# Minibinder mutations against a Thermotogae sterol-binding domain protein

The target was a sterol-binding domain protein from Thermotogae.

Target sequence: MTVREAVCKIKSLRAERLSEISGTYMFFIAGGEPSKFAVEILDGRLEVYEEDKPSDCSISTDLETFEGIVGGAVNPFAAFMSGKLKISGDLTFAMKLNKLLGGE

Starting binder sequence: SEEEERIIRAAEEYFNEFEELAEKGELSREKQREMYEERVEKLPLEEQKIFLKALSEAMLRRAEKKLAAKKAAQ

Here is the predicted structure of the unmutated complex.
């Protein structure tokens, strides 16, 4: 699974679900391609940028952990608590994103 | 159940320690990993699920409390 495939999964979320996670999320994926991207969610719309953007929340992890999270093999919260995934900024945004992607 | 309550209390204790270390600037990624390996990964999977759920709820409550306090200060 690639980073681009993961972004497509987020893009497929319904508009009302996207409004619940409105904000700008910056991702850094060591070993990924792209290795960084920003996801801006506003008014039920999602845009992706492959450059640094000012963000409400930054998420840093490695490719293996990221792929596990998107594939459902790795609990994102467990990855955060174990230090495999670093989150900076407003954690409420990251937890909302985790809840929606985890199927809750 | 009494077993679930014990696990929940242990998770809340873990969260308090996590927050304390973070506030002191002593919560390195290595320290986080060590704490998680010693206190969570060694539990049976069913207990891990209960533990992690309690942690997520504690963290959300703290985030909501901070937001409410910030709003009240305005």
């Amino acid at each position: 699974m690639t980073v681009r495939e993961a972004v497509c999964k987020i893009k497929s979320l319904r508009a009302e679900r996207l409004s619940e996670i409105s904000g700008t999320y910056m991702f850094f994926i060591a070993g990924g391609e792209p290795s960084k991207f920003a996801v801006e969610i506003l008014d039920g719309r999602l845009e992706v940028y492959e450059e640094d953007k000012p963000s409400d929340c930054s998420i840093s992890t490695d490719l293996e952990t990221f792929e596990g999270i998107v594939g459902g093999a790795v609990n994102p919260f467990a990855a955060f608590m174990s230090g495999k995934l670093k989150i900076s900024g407003d954690l409420t945004f990251a937890m909302k994103l985790n809840k929606l992607l985890g199927g809750e | 159940s009494e077993e679930e309550e014990r696990i929940i209390r242990a998770a809340e204790e873990y969260f308090n320690e996590f927050e304390e270390l973070a506030e002191k600037g002593e919560l390195s990624r290595e320290k986080q990993r060590e704490m998680y390996e010693e206190r969570v990964e060694k539990l049976p999977l069913e207990e891990q699920k209960i533990f992690l759920k309690a942690l997520s709820e504690a963290m959300l409550r703290r985030a909501e409390k901070k937001l409410a306090a910030k709003k009240a200060a305005q």

All structures and binding outcomes here came from computed models of the complex, and none was measured.

## 1. Q32K+Y36R+L52Q

Prediction placed Q32K+Y36R+L52Q far below the starting design, the first baseline. Binder Q32 had hydrogen-bonded to the backbone of target F80 and M81, while binder Y36 and L52 together covered target F77, A78, M81 and S82. The variant could not be placed reliably, perhaps because charged and polar groups suited this largely nonpolar patch poorly.

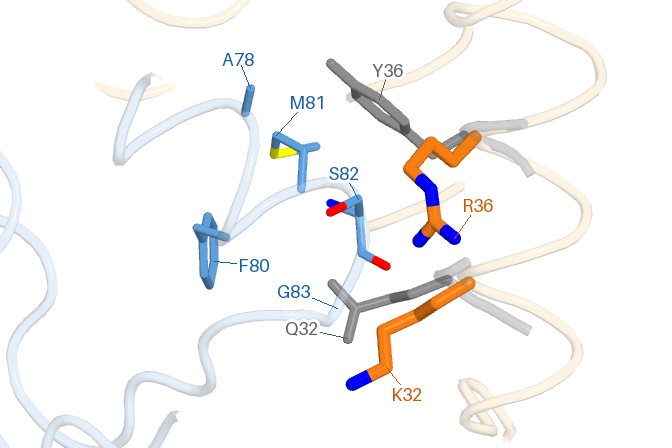
Y36R and Q32K overlaid on the baseline pose near target A78, M81 and G83, with old side chains gray, new ones orange and target residues blue. The close-ups each come from a single predicted structure, whose polar contacts are dashed; the description keeps to bonds found in a majority of the models.

## 2. R29N+Q32H+S56W

R29N+Q32H+S56W made the binder far inferior to the baseline in predicted binding. It replaced both side chains that hydrogen-bonded to the target backbone, including R29, which had reached target G83, and put a bulky indole where serine had met target F77. No dependable complex emerged to show which change mattered.

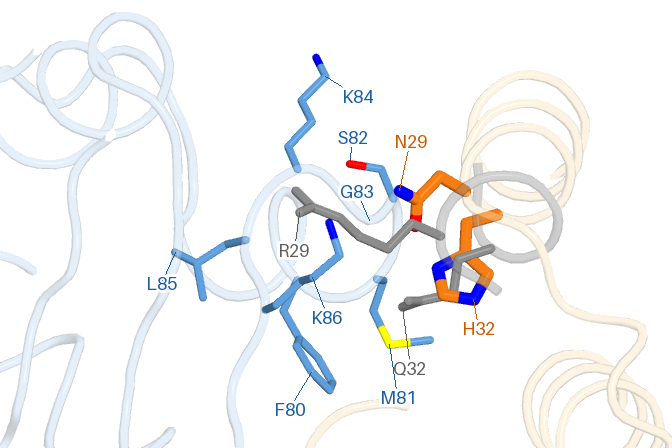
Q32H and R29N beside the target stretch from F80 to K86.

## 3. Q32L+R33L+L60E+A63Y

Q32L+R33L+L60E+A63Y was predicted to be highly detrimental to binding. Leucine could not keep the hydrogen bonds of binder Q32, and L60E put a charge where leucine had rested against target M95. Binder R33 and A63 had only grazed the target, and the new contacts were uncertain.

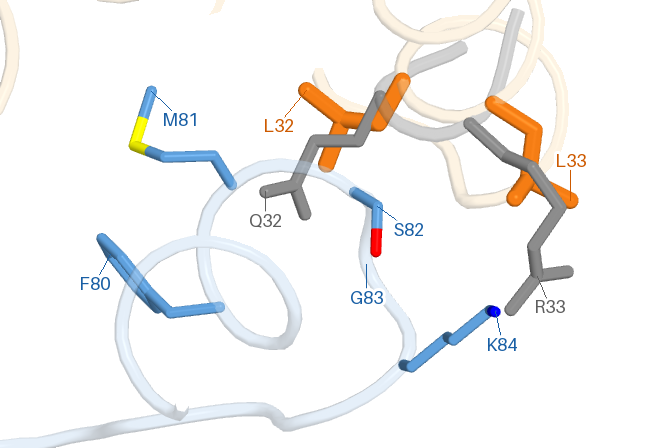
Q32L and R33L overlaid on the baseline pose near target F80 to K84.

## 4. Y36I+L55F+S56W

The Y36I+L55F+S56W variant looked like a much worse binder than the baseline in the models, which left its position unresolved. It removed the ring covering target A78, M81 and S82 and enlarged two neighbors facing target F77, so both lost packing and crowding were plausible causes.

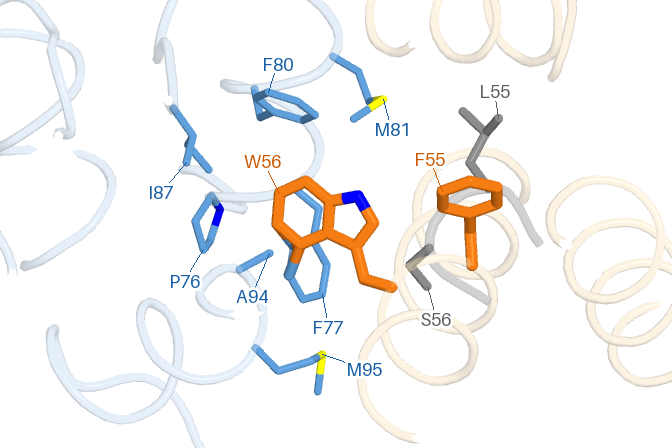
S56W and L55F near target F77, F80, M81 and M95.

## 5. E2K+R29E+Q32L+A63Y

Under E2K+R29E+Q32L+A63Y, predicted affinity moved downward, though less steeply than in the earlier variants. Binder E2 had made no lasting contact, so losing the hydrogen bonds of binder R29 and Q32 seemed a likelier cause, as did new bulk beside target T92. The modelled complex was too uncertain to confirm either.

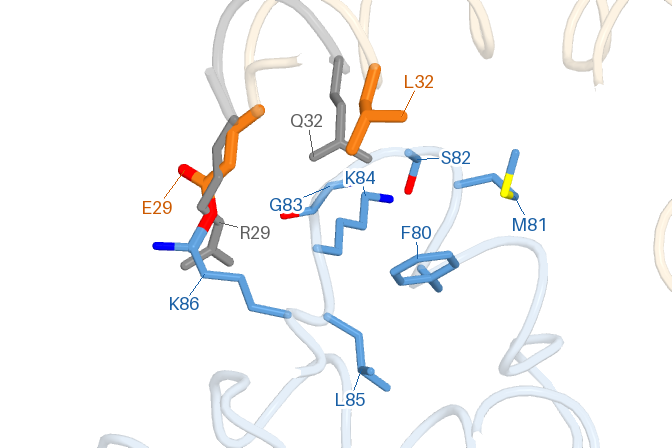
Q32L and R29E alongside target F80 to K86.

## 6. E19M+Q32M+S56L+M59F

There was reason to expect that E19M+Q32M+S56L+M59F made binding stronger, and it became the baseline. In helix 2, binder M32 traded hydrogen bonds for packing against target F80, M81 and G83. In helix 3, binder L56 reached target M95 as well as F77, while binder F59 kept target F77 and exchanged F80 and M95 for M81. Binder M19 made no consistent contact.

The gain probably came from matching nonpolar side chains to the target's phenylalanines and methionines, although no single mutation could be credited.

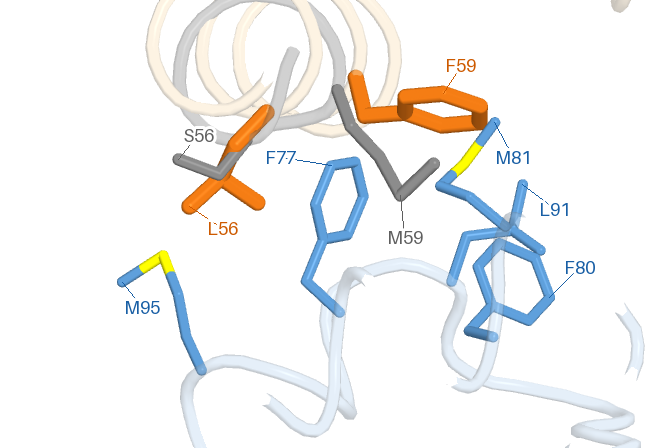
M59F and S56L among target F77, F80, M81, L91 and M95.

## 7. Y36H+L55P+F59I+L60K

Modelling put Y36H+L55P+F59I+L60K far below the new baseline, with no trustworthy binding arrangement. Two side chains touching target M81 shrank, and a charge replaced a leucine beside target M95. Proline, which lacks a backbone hydrogen-bond donor, may also have distorted binder helix 3.

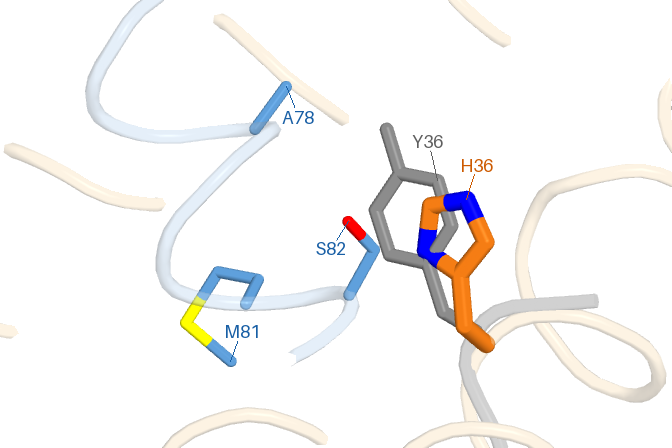
Y36H overlaid on the baseline pose near target A78, M81 and S82.

## 8. F18M+M32K+L56I

F18M+M32K+L56I was expected to leave the binder greatly inferior to the baseline. Binder F18 and M32 had both lain against target F80 and M81, where losing a ring and gaining a charge could have been costly. Branching close to the backbone may also have made I56 a poorer fit in the binder helix, but the new geometry was unclear.

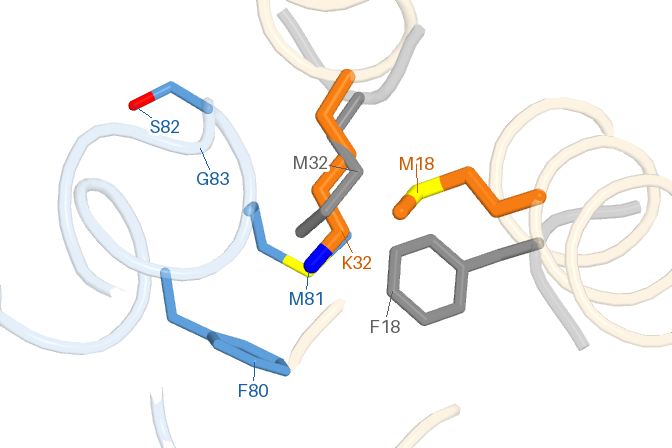
M32K and F18M near target F80, M81, S82 and G83.

## 9. R33Q+Y36N+L56M+L60A

Applied to the baseline, R33Q+Y36N+L56M+L60A was predicted to harm binding severely. No clear placement resulted. The short side chains of binder N36 and A60 presumably could not replace the tyrosine over target M81 and S82 or the leucine over target M95.

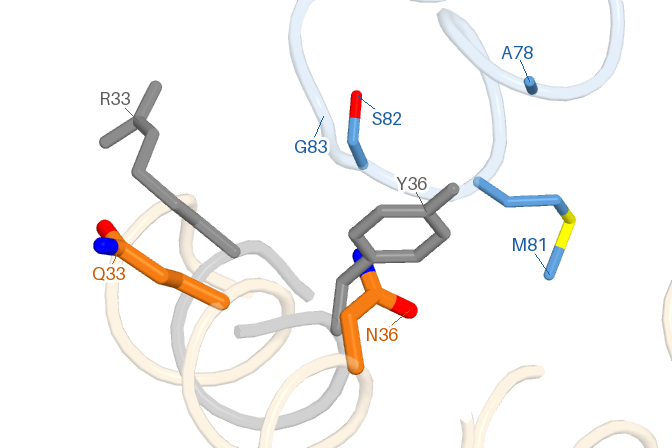
Y36N and R33Q near target A78, M81, S82 and G83.

## 10. L21V+M32I+L55A

The L21V+M32I+L55A variant looked like a far poorer binder in prediction, and its contacts could not be assigned. Binder L21 had not steadily touched the target. Isoleucine may have lacked methionine's reach toward target F80, M81 and G83, while L55A trimmed a side chain lying against target F77 and M81.

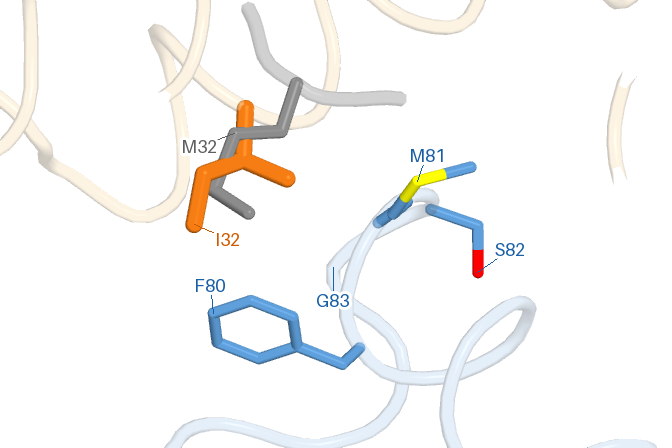
M32I beside target F80 to G83.

## 11. F18A+R29K+L56A+L60K

With F18A+R29K+L56A+L60K, computed affinity fell sharply, and the binder found no convincing position. Binder F18, L56 and L60 had together covered target F77, F80, M81 and M95, so the variant probably gave up too much nonpolar surface at once. Binder R29 had contacted target G83 and K86, but its share in the loss was unknown.

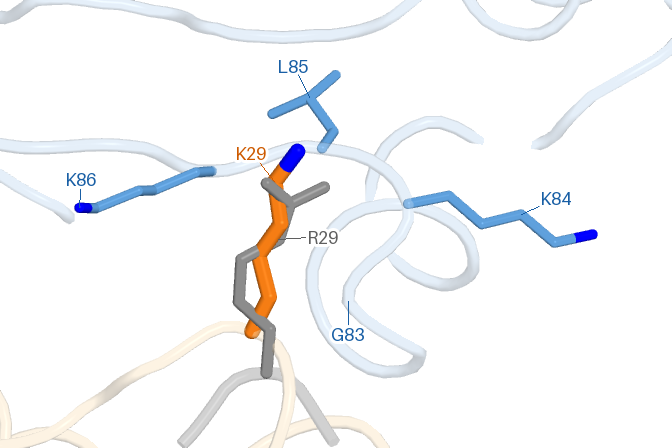
R29K near target G83, K84, L85 and K86.

## 12. M32Q+L55Y+L56F

M32Q+L55Y+L56F was expected to make binding much weaker. It restored the starting glutamine and put two aromatic rings where leucines had met target F77. As in variant 4, crowding was a possible cause, though there was no reliable structure to check.

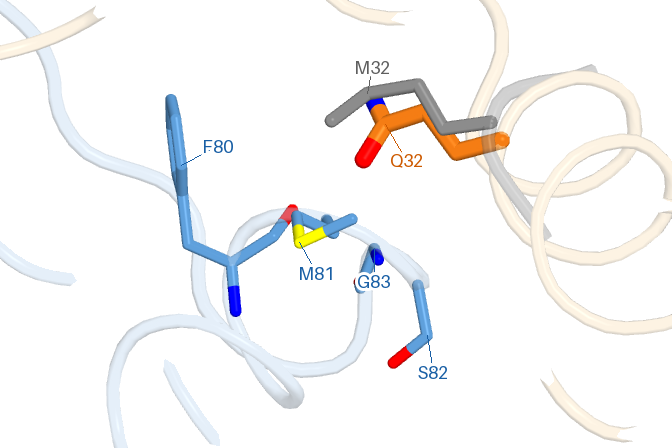
M32Q next to target F80 to G83.

## 13. F18A+R29N+R33E+F59W

The calculations ranked F18A+R29N+R33E+F59W far beneath the baseline and gave no settled complex. The variant removed a ring from target F80 and M81 and the arginine that bonded to target G83. Tryptophan may also have been too large for the site of binder F59, against target F77 and M81.

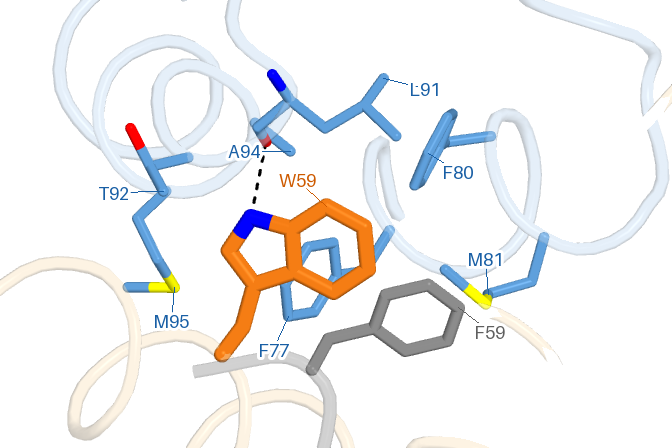
F59W among target F77, F80, M81, L91 and M95.

## 14. R33A+K42P+L55A

In predicted binding, R33A+K42P+L55A left the binder about on par with the baseline, and it was not carried forward. Binder A55 kept target F77 but lost M81, and binder R29, M32 and L52 each shed some packing. A new hydrogen bond between the backbones of binder A33 and target S82 may have compensated, while binder P42, in a loop, made no steady contact. L55A was tolerated here, suggesting that it did not by itself explain variant 10.

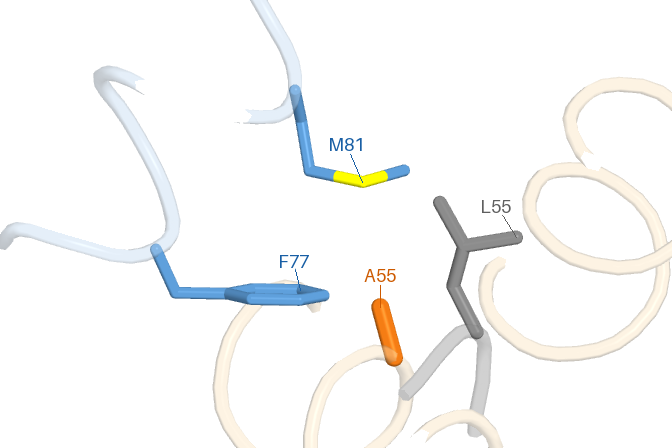
L55A facing target F77 and M81.

## 15. Y14M+R29E+P44K+L56K

Y14M+R29E+P44K+L56K was predicted to be very damaging to binding. Binder Y14 had leaned on target M81, whereas binder P44 had no regular partner. The binding geometry was unresolved, but a lysine would probably have been costly to bury against target F77 and M95, and glutamate could not replace arginine as a donor to target G83.

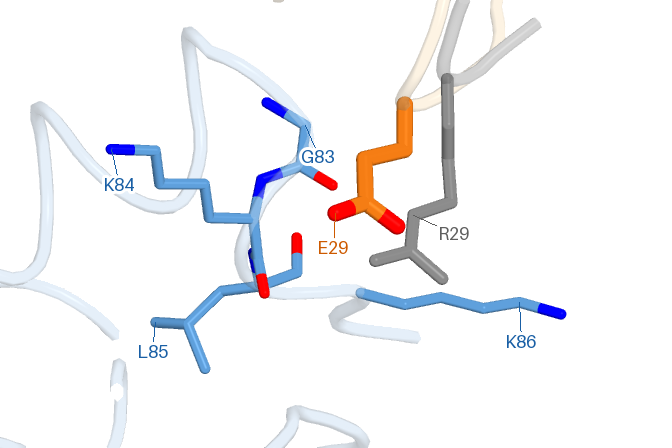
R29E overlaid on the baseline pose near target G83 to K86.

## 16. R29P+L56G+F59M+L60R

The R29P+L56G+F59M+L60R variant looked like neither a better nor a worse binder in the models, so the baseline stayed. Binder P29, G56 and R60 only brushed the target, and binder L52 lost target F77. However, binder M59 packed against target F77, T92 and M95, and binder A63 gained target T92, possibly offsetting those losses. The hydrogen bond from binder R29 thus appeared dispensable in this setting.

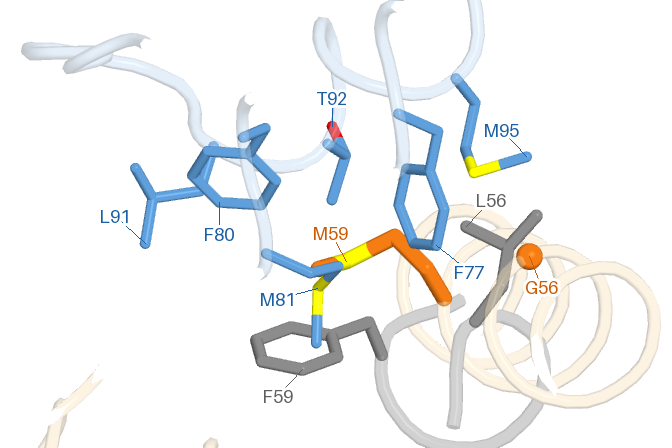
F59M and L56G near target F77, M81, T92 and M95.

## 17. F15I+R33A+L60V+L67K

Under F15I+R33A+L60V+L67K, predicted affinity rose sharply, and this variant became the baseline. Two binder positions joined the interface: I15 in helix 1 packed against target M81, and K67 in helix 3 formed a salt bridge with D90 in a target loop. Binder V60 kept target M95, while binder A33 only skimmed target S82.

Elsewhere, binder L56 added target A94 and N98, and binder L52 shifted from target F77 to N75. Binder R29 and M32 lost their packing against target K86 and F80, respectively. A wider footprint with a complementary charge at its edge plausibly explained the gain, but the mutations were not tested separately.

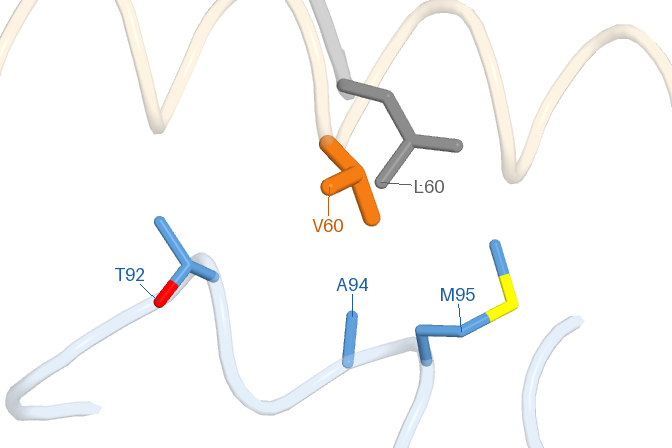
L60V beside target T92, A94 and M95.

## 18. R29K+R39K+L55G

The models gave reason to expect that R29K+R39K+L55G strengthened binding, and it was adopted as the baseline. Like their predecessors, binder K29 lightly touched target S82 and G83, binder G55 grazed target F77, and binder K39 had no stable contact. The new contact was between binder I15 and target F77. Removing the leucine may have made room for it, but the mutated residues' own contacts did not explain the gain.

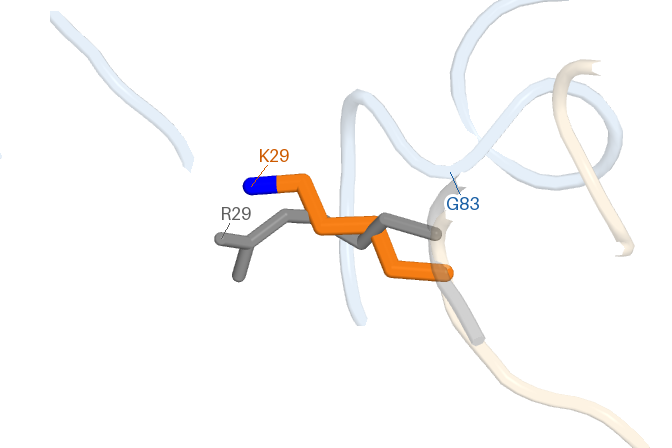
R29K near target G83.

## 19. Y14I+Y36M+E64N

Prediction placed Y14I+Y36M+E64N far below the baseline, which was retained. Both binder tyrosines had packed against target M81, with Y36 also covering target A78 and S82, and binder E64 had touched target T92. Losing the two rings was a plausible cause, although the variant could not be positioned with confidence.

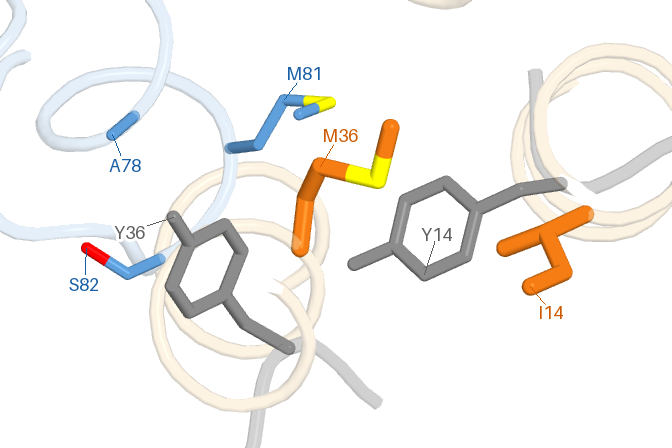
Y36M and Y14I overlaid on the baseline pose near target A78, M81 and S82.

## Final design and what the predictions favored

Variant 18 was the best design, with a confidently modelled interface and far better predicted binding than the start. It carried F15I+E19M+R29K+Q32M+R33A+R39K+L55G+S56L+M59F+L60V+L67K, accumulated from variants 6, 17 and 18.

Final binder sequence: SEEEERIIRAAEEYINEFMELAEKGELSKEKMAEMYEEKVEKLPLEEQKIFLKAGLEAFVRRAEKKKAAKKAAQ

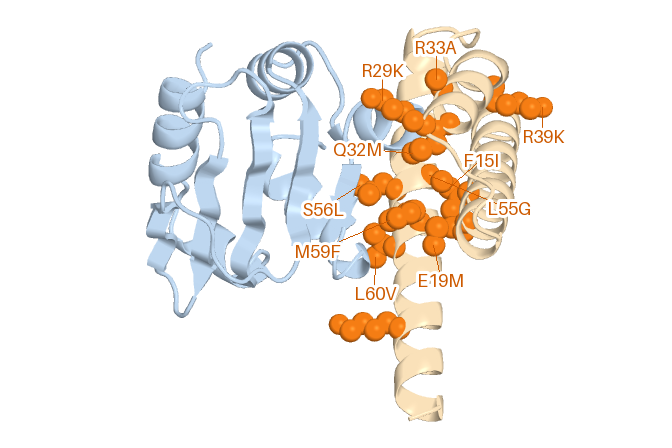
The final complex, with the target pale blue, the binder pale orange and side chains that differ from the start as orange spheres.

The predictions favored broad nonpolar coverage of target F77, F80, M81 and M95. Since mutations always came in groups, the preference at each position remained an inference. Around target M81, the favored binder residues were aromatic Y14, F18 and Y36 and flexible M32. Binder I15, L56 and F59 gathered around target F77, with L56 extending to target A94, M95 and N98, and F59 to target F80, L91 and A94. At the edges, binder L52 met target N75 and A78, compact binder V60 and A63 met target M95, L91 and T92, and positively charged binder K67 paired with target D90.

Binder positions 29 and 33 tolerated some change, and position 55 could be small. The predictions disfavored every variant that replaced binder Y14, F18 or Y36, put an aromatic ring at binder position 55 or 56, or brought a charge to the nonpolar patch through binder position 32 or 56.